The binder covers a largely hydrophobic patch on a dehydratase from Betaproteobacteria, formed by several strands, the target's N-terminal segment and a loop running out of a helix. Two binder helices lie across this patch, while a third stays off the interface. All structures and binding effects described here are computed predictions rather than measurements.

Target sequence: MAGRVGQTLVVSDWFAIDQPRVNAFAEATEDRQWIHVDAERAAAGPFGSTVVHGFLTLSVIPMFFEQSFPMQQLKLGVNYGLDRVRFPAPLPVGKRIRAHFKLLELHPVAALPPATQGAQLKFEVTIEAEGAAKPVCVSEPIVRWYL

Starting binder: NRRRLLKIISDLFIFAIRVMLAAEEDDDGDDDDDDKKEKLEALVVALFLAGARGVRLMRKITKKGDKEEEEELEKELIKDFKKLKKEYYKIINQ

This is the structural model for those sequences.
């Protein structure tokens, strides 16, 4: 596993989660808490604005993966799981975020035909918000990439 | 063009994964070739970094829309990939 080093291998481009996307996620998950969807109440609340669901921030990680590791010849990518997830700071709606990828582990797994090889990778993914002192999400996603 | 850049970047990442899989499958508990495995693992990191650099530069160039810079990046990435593939074959033929 020495392909693992303690350095960031890839940094994504900036992305912003807007209020319509937050509202859609709230409807899809039935998590309609006022801090996410009620602009007037949230403006007077502890964060000064609506904030993105922690799990929505987590849920955009596959988009950051595709952006950061474009692999046209990959037969299939599977989000296998995560070992850890933390949300150290709130994310105001509309604030730009980007992901930092460190590779922690890589090992073979059984292929899924028509793929001839399978790899399981664990990353540390740190999502920073522009100008913030703390990350908004730190996670260890596990993906399986079939070649 | 952009399609050719994406293909080269994809090939860099795909090759990195294949090199690492090859290194892990040859690790049968035999320590006779720890030097070879270490070299392959360093090559995997080099391939990931080359791919990441390609993505970063492609995003920067695409925002400008400069086709000449896209062609220069393509040539640079092809050269880097050829060098890294050559290193792979040198390592496995030791």
């Amino acid at each position: 596993m020495a392909g693992r080093v303690g350095q960031t291998l890839v940094v994504s481009d900036w992305f912003a989660i807007d209020q319509p996307r937050v509202n859609a996620f709230a409807e899809a998950t039935e998590d309609r808490q006022w801090i996410h969807v009620d602009a007037e109440r949230a403006a007077a609340g502890p964060f000064g604005s609506t904030v993105v669901h922690g799990f929505l921030t987590l849920s955009v990680i596959p988009m950051f993966f595709e952006q950061s590791f474009p692999m046209q010849q990959l037969k299939l990518g599977v989000n296998y799981g995560l070992d850890r997830v933390r949300f150290p700071a709130p994310l105001p709606v509309g604030k730009r975020i980007r992901a930092h990828f460190k590779l922690l582990e890589l090992h073979p797994v059984a292929a899924l035909p028509p793929a001839t090889q399978g790899a399981q990778l664990k990353f540390e993914v740190t999502i920073e918000a522009e100008g913030a002192a703390k990350p908004v999400c730190v996670s260890e996603p596990i993906v399986r990439w079939y070649l | 063009n952009r399609r050719r850049l994406l293909k080269i970047i994809s090939d860099l990442f795909i090759f990195a994964i294949r090199v690492m899989l090859a290194a892990e499958e040859d690790d049968d508990g035999d320590d006779d070739d720890d030097d070879k495995k270490e070299k392959l693992e360093a090559l995997v990191v080099a391939l990931f970094l080359a791919g990441a650099r390609g993505v970063r530069l492609m995003r920067k160039i695409t925002k400008k829309g400069d086709k000449e810079e896209e062609e220069e990046l393509e040539k640079e990435l092809i050269k880097d990939f050829k060098k890294l593939k050559k290193e792979y074959y040198k390592i496995i033929n030791q």

The binder's first helix reaches from target P70 and M71 past W145 and L147 to P108. Its second runs from the target's N-terminus over L9 and V10 to D13. Each candidate carries substitutions in the binder and is compared with the parent sequence, the best design so far.

The predicted verdict on L21->W is unchanged binding. Leucine rests against target P108, Q117 and A119. Tryptophan keeps P108 and Q117 but exchanges A119 for a hydrogen bond to the G118 backbone, apparently an even trade, and the parent sequence stays.

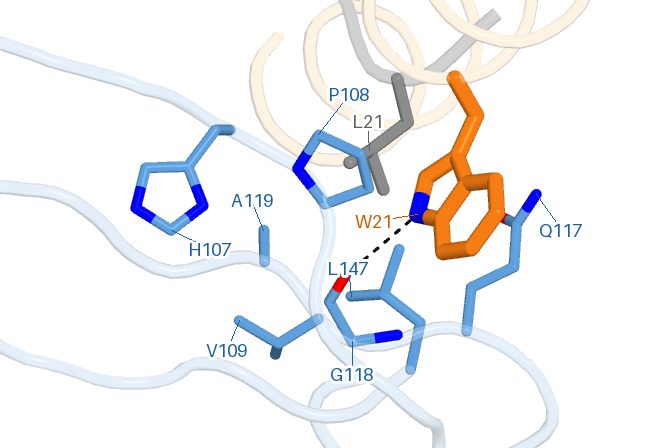
Binder L21->W near target P108, Q117, G118 and A119, with the old side chain gray, the new one orange and target residues blue. Only one of the repeated predictions is pictured each time, with dashes for its possible hydrogen bonds; the text goes by what most predictions agree on, which may be fewer bonds.

Next comes the variant with E41->P, F48->Y and K63->H, whose predicted binding is far weaker than that of the parent sequence. Proline gives up a hydrogen bond to the target A2 backbone for contact with M1, and histidine drops the salt bridge to target D13. Tyrosine keeps phenylalanine's neighbors, target L9, F69 and L103. A hydroxyl in that greasy site or a proline in the helix could be costly, but neither is isolated.

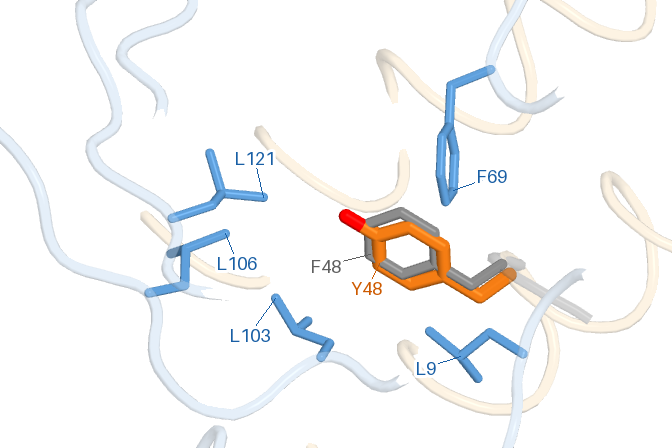
Binder F48->Y among target L9, F69 and L103.

With I9->L, I17->L and E24->Q, the candidate underperforms the parent sequence in predicted binding. Binder position 9 now only grazes target P70, position 17 adds target L121 to W145 and L147, and position 24 remains against target P108. The looser fit at P70 may matter, though the three effects cannot be separated.

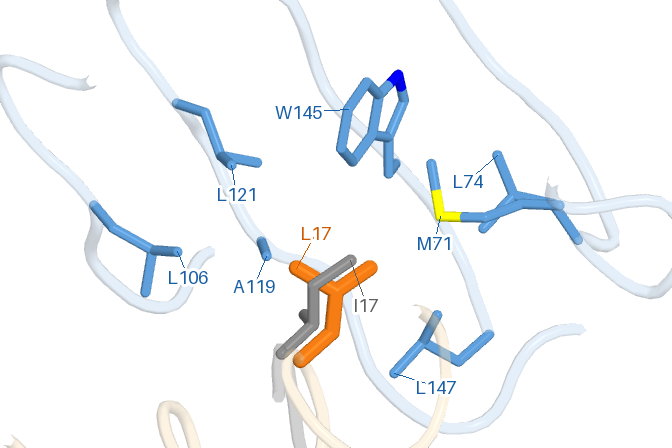
Binder I17->L beside target L121, W145 and L147.

E24->D leaves the binder's predicted hold on the target as it was. The shorter acid still meets target P108, and also reaches M1 and hydrogen bonds to the A2 backbone. These additions bring no evident benefit, so glutamate stays.

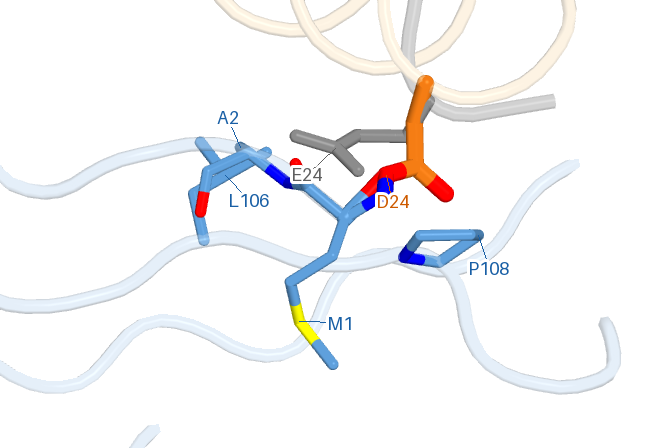
Binder E24->D near target M1, A2 and P108.

For I14->M, the computed verdict is unchanged binding. Isoleucine touches target M71, while the longer, more flexible methionine extends to Q73, L74 and L147 as well. The wider contact does not earn it a place in the parent sequence.

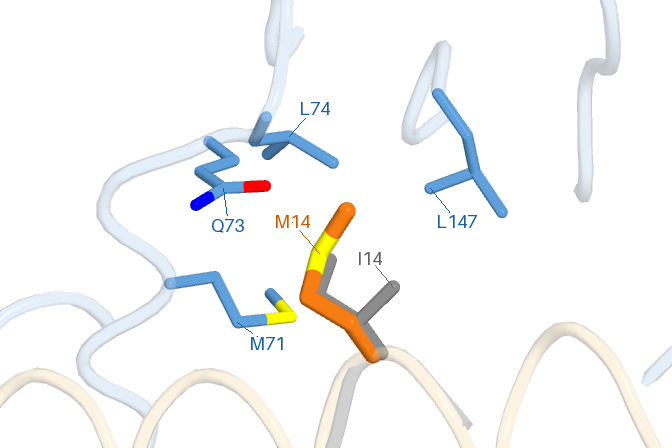
Binder I14->M with target M71, Q73, L74 and L147.

The variant combining R18->E, E41->N and F48->Q is predicted to bind far more weakly than the parent sequence. Binder position 18 loses its hydrogen bond to target Q117 and most of its contact with L147, and position 41 lets go of target A2. Glutamine at 48 retains target L9 but not F69 or L103. A polar amide plausibly suits that hydrophobic site poorly, although the other losses may contribute.

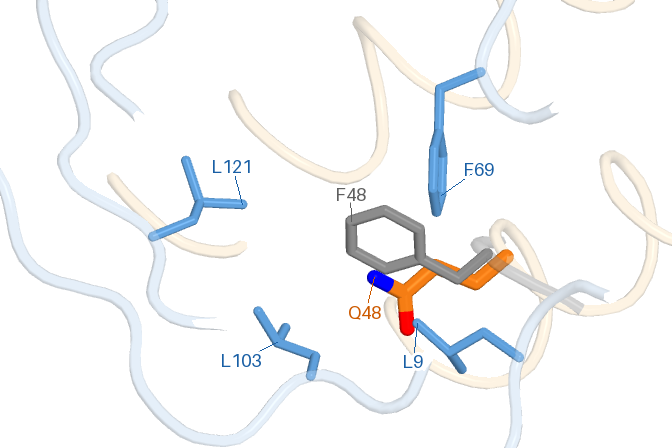
Binder F48->Q facing target L9, F69 and L103.

The K63->Y candidate matches the parent sequence in predicted binding. The lysine's salt bridge to target D13 disappears and tyrosine finds no lasting partner, suggesting that this charge pair contributes little.

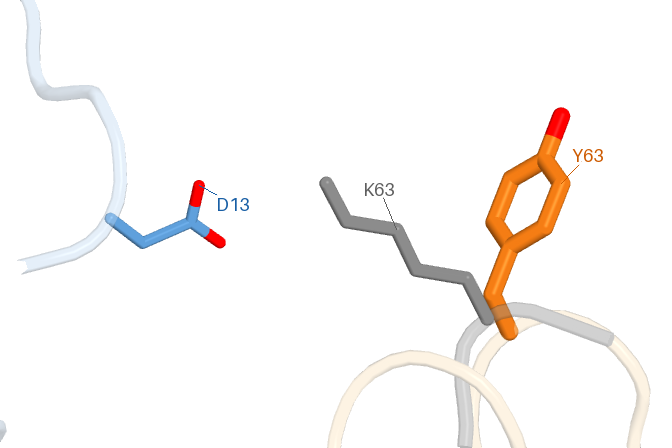
Binder K63->Y near target D13.

K63->P leaves the modelled grip on the target as it was. Proline also forfeits the bridge to target D13, supporting the view that it is dispensable. Neither replacement for the lysine is carried forward.

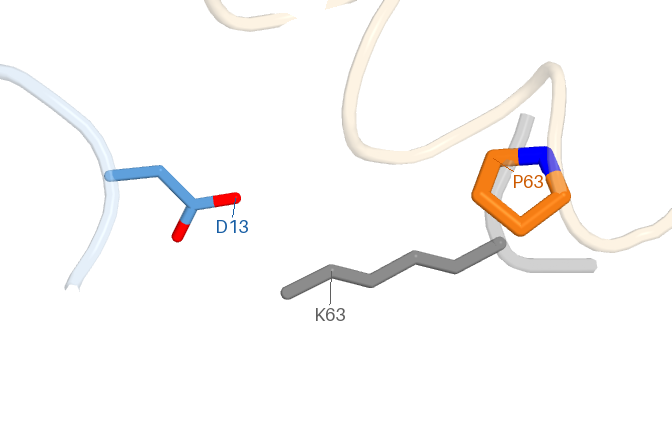
Binder K63->P near target D13.

The prediction for E41->T is unchanged binding. The hydrogen bond to the target A2 backbone goes, and threonine merely brushes target V5. Losing that bond alone therefore seems unlikely to explain the earlier drops involving binder position 41.

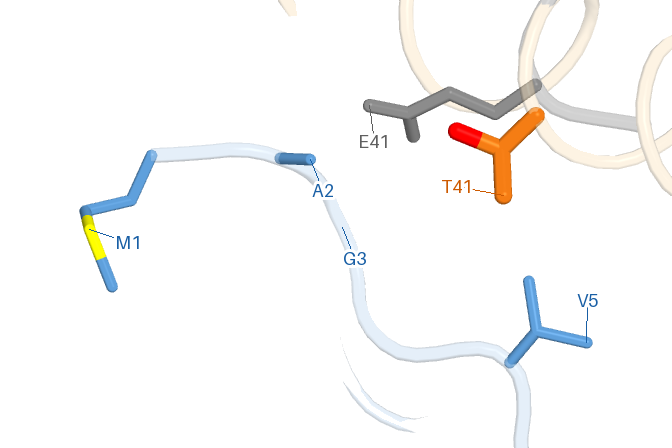
Binder E41->T beside target M1, A2, G3 and V5.

For the A52->L variant, expected binding is weaker than that of the parent sequence. Alanine sits against target V10, and leucine adds L9 and F69. However, binder F48 and L49 both lose target L9, so the extra bulk probably crowds its neighbors out of position.

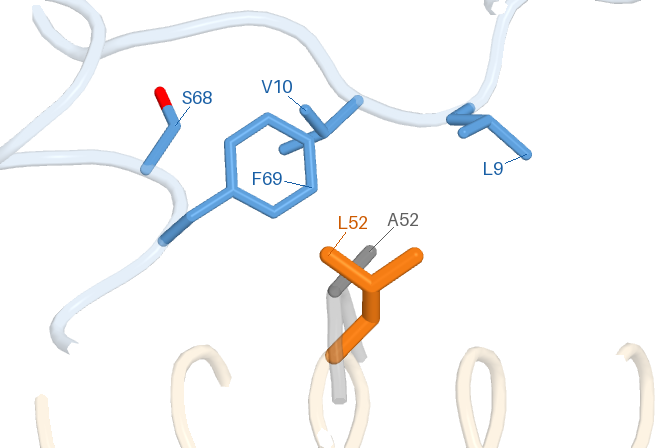
Binder A52->L against target L9, V10 and F69.

Together, E24->D, V45->Y and V55->S match the parent sequence in the predictions. Aspartate stays on target P108. Tyrosine extends from target V5 to Q7 and L9, hydrogen bonding to the Q7 backbone, while serine trades target P70 for backbone hydrogen bonds at Q67 and S68. The new polar contacts yield no net gain, and the set is not kept.

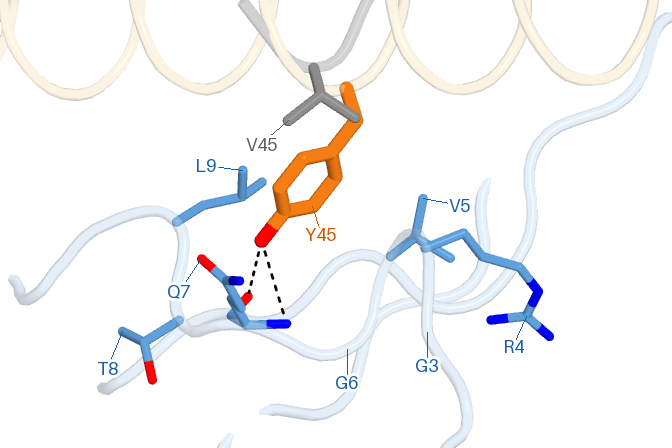
Binder V45->Y along target V5, Q7 and L9.

E41->Y makes the binder's predicted hold tighter than that of the parent sequence. In place of a hydrogen bond to target A2, the ring lies against A2 and G3, while binder M20 shifts from target M1 toward H107 and P108. A broad aromatic face may cover these small residues better than glutamate or threonine can. This candidate becomes the parent sequence.

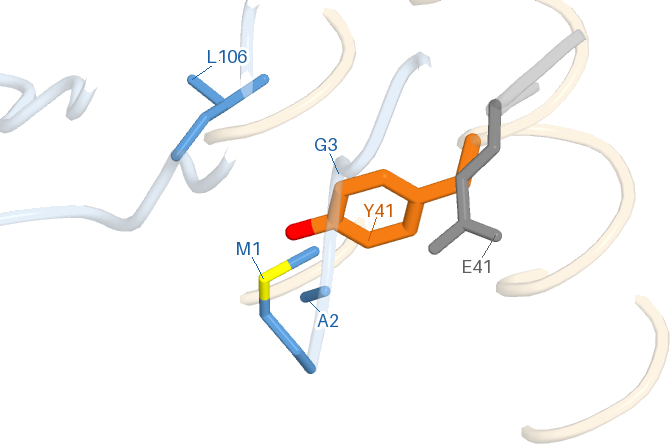
Binder E41->Y beside target M1, A2 and G3.

The computed verdict on L6->A, L21->Y and A52->F is greatly reduced binding. Alanine at 6 abandons target P70, while tyrosine at 21 adds hydrogen bonds to the backbone of target V109 and G118. Phenylalanine at 52 reaches target L9, V10 and F69, and binder F13 loses F69. Crowding at 52 would fit the leucine result, but the lost P70 contact may also count.

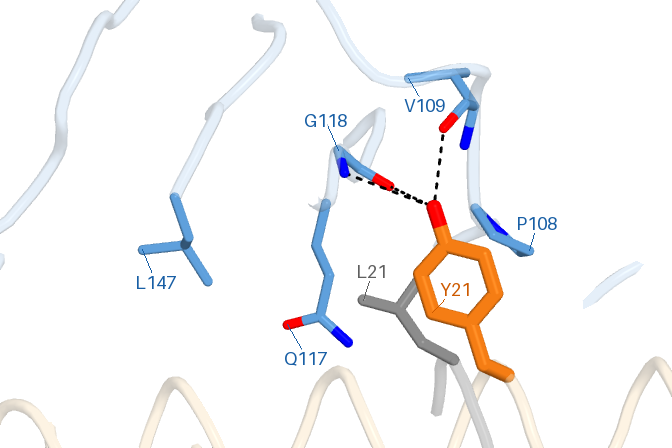
Binder L21->Y near target P108, V109, Q117 and G118.

The variant with F13->Y, V45->D and R56->E has stronger predicted binding than the parent sequence. Tyrosine keeps target F69 and M71 and adds a hydrogen bond to the S68 backbone. Aspartate at 45 touches target G3 instead of V5. Where arginine at 56 had no stable partner, glutamate lies against target V10 and hydrogen bonds to the V11 backbone. The new bonds are plausible contributors, though no substitution is tested alone. All three enter the parent sequence.

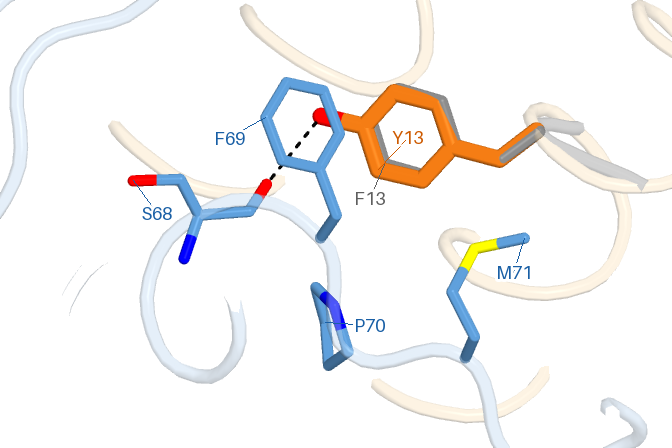
Binder F13->Y with target S68, F69 and M71.

A candidate bearing D27->K, F48->L and F81->K comes out level with the parent sequence in modelled binding. Binder positions 27 and 81 stay off the interface. Leucine at 48 keeps target L9 but loses L103 and L121, so a smaller hydrophobic residue seems tolerable in this setting. The set is not adopted.

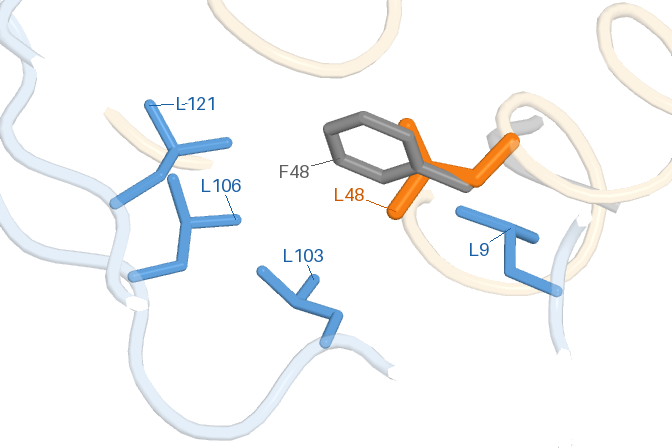
Binder F48->L facing target L9, L103 and L121.

L6->M, E24->N and R59->E leave the predicted hold far looser than that of the parent sequence. Methionine only skims target P70, while asparagine remains on target P108. Arginine at 59 had hydrogen bonded to the target V11 backbone and lain along S12 and D13. Glutamate instead brings a negative charge close to D13, and binder E56 loses target V10 and V11. Repulsion is a likely, though unisolated, cause.

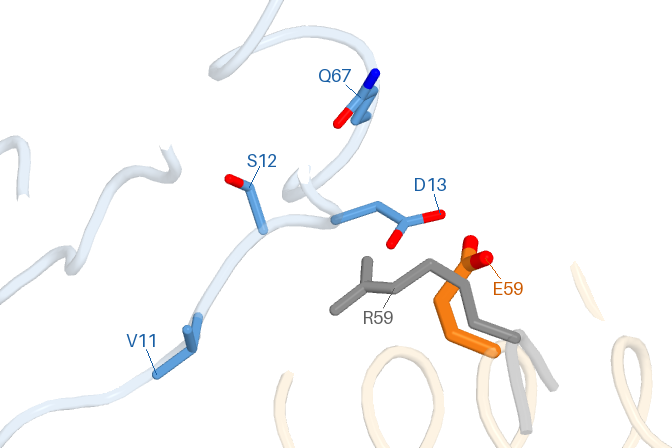
Binder R59->E near target V11, S12 and D13.

For L21->E, A52->I and E56->R, the predicted verdict is sharply reduced binding. Glutamate at 21 loses target P108, and restoring arginine at 56 removes its contacts with target V10 and V11. Isoleucine at 52 trades target L9 for F69, while binder F48 again slips off L9. Any of these could contribute.

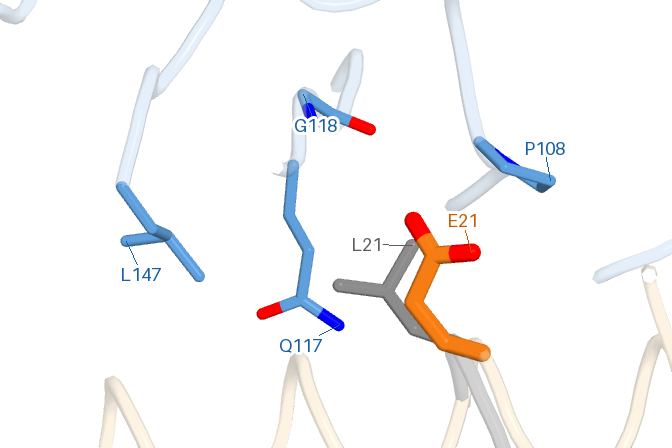
Binder L21->E near target P108 and Q117.

The K7->S variant has expected binding on par with that of the parent sequence. Lysine hardly reaches target Q72 and Q73. With serine, a backbone hydrogen bond to Q72 appears without evident benefit, so lysine stays.

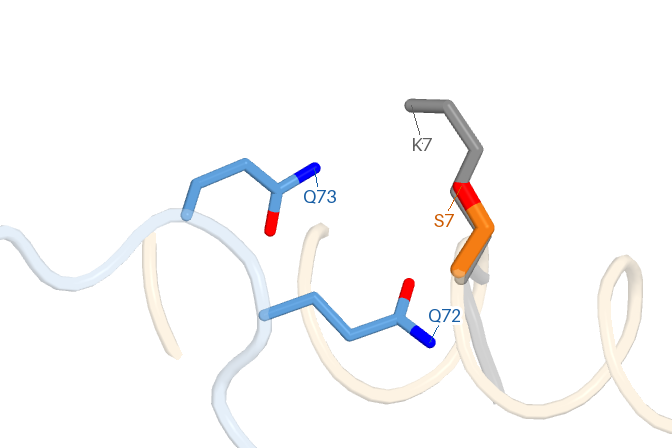
Binder K7->S beside target Q72 and Q73.

The best design overall carries F13->Y, E41->Y, V45->D and R56->E. It is predicted to bind better than the starting binder, with a confidently modelled interface.

Final binder: NRRRLLKIISDLYIFAIRVMLAAEEDDDGDDDDDDKKEKLYALVDALFLAGARGVELMRKITKKGDKEEEEELEKELIKDFKKLKKEYYKIINQ

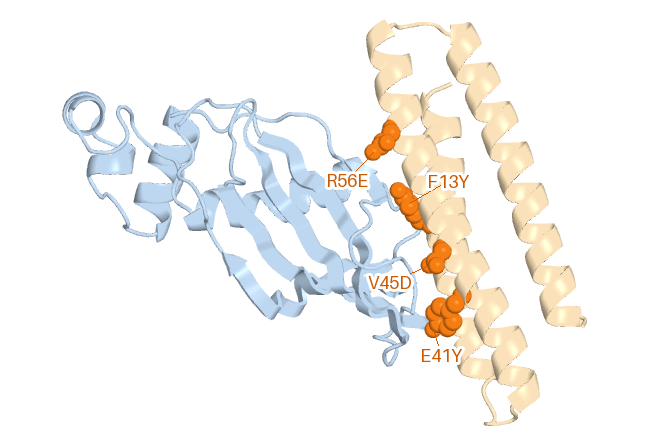
The whole final complex, with the target pale blue, the binder pale orange and the side chains that differ from the start as orange spheres.

On the binder's first helix, the predictions favor hydrophobic cover: L6 and I9 over target P70, I17 over target W145 and L147, and M20 and a large nonpolar residue at 21 by target P108. The favored design also uses binder S10, Y13 and R18 for hydrogen bonds to target Q72, S68 and Q117, respectively.

On the second helix, they favor tyrosine at 41 over the target's N-terminus, the only gain traced to a single substitution. They also favor phenylalanine or leucine at 48 by target L9, and a small residue at 52. Binder E56 and R59 engage the target V11 backbone, with E56 supported only alongside Y13 and D45. Binder positions 7, 14 and 63 tolerate the changes tried.

The predictions argue against bulk at binder position 52. Less certainly, since these changes come in groups, they disfavor polar groups at 48, acids at 18, 21 or 59, and loosened contact with target P70 at 6 or 9. Extra contacts alone often leave predicted binding unchanged, and can accompany a loss when neighboring side chains are displaced.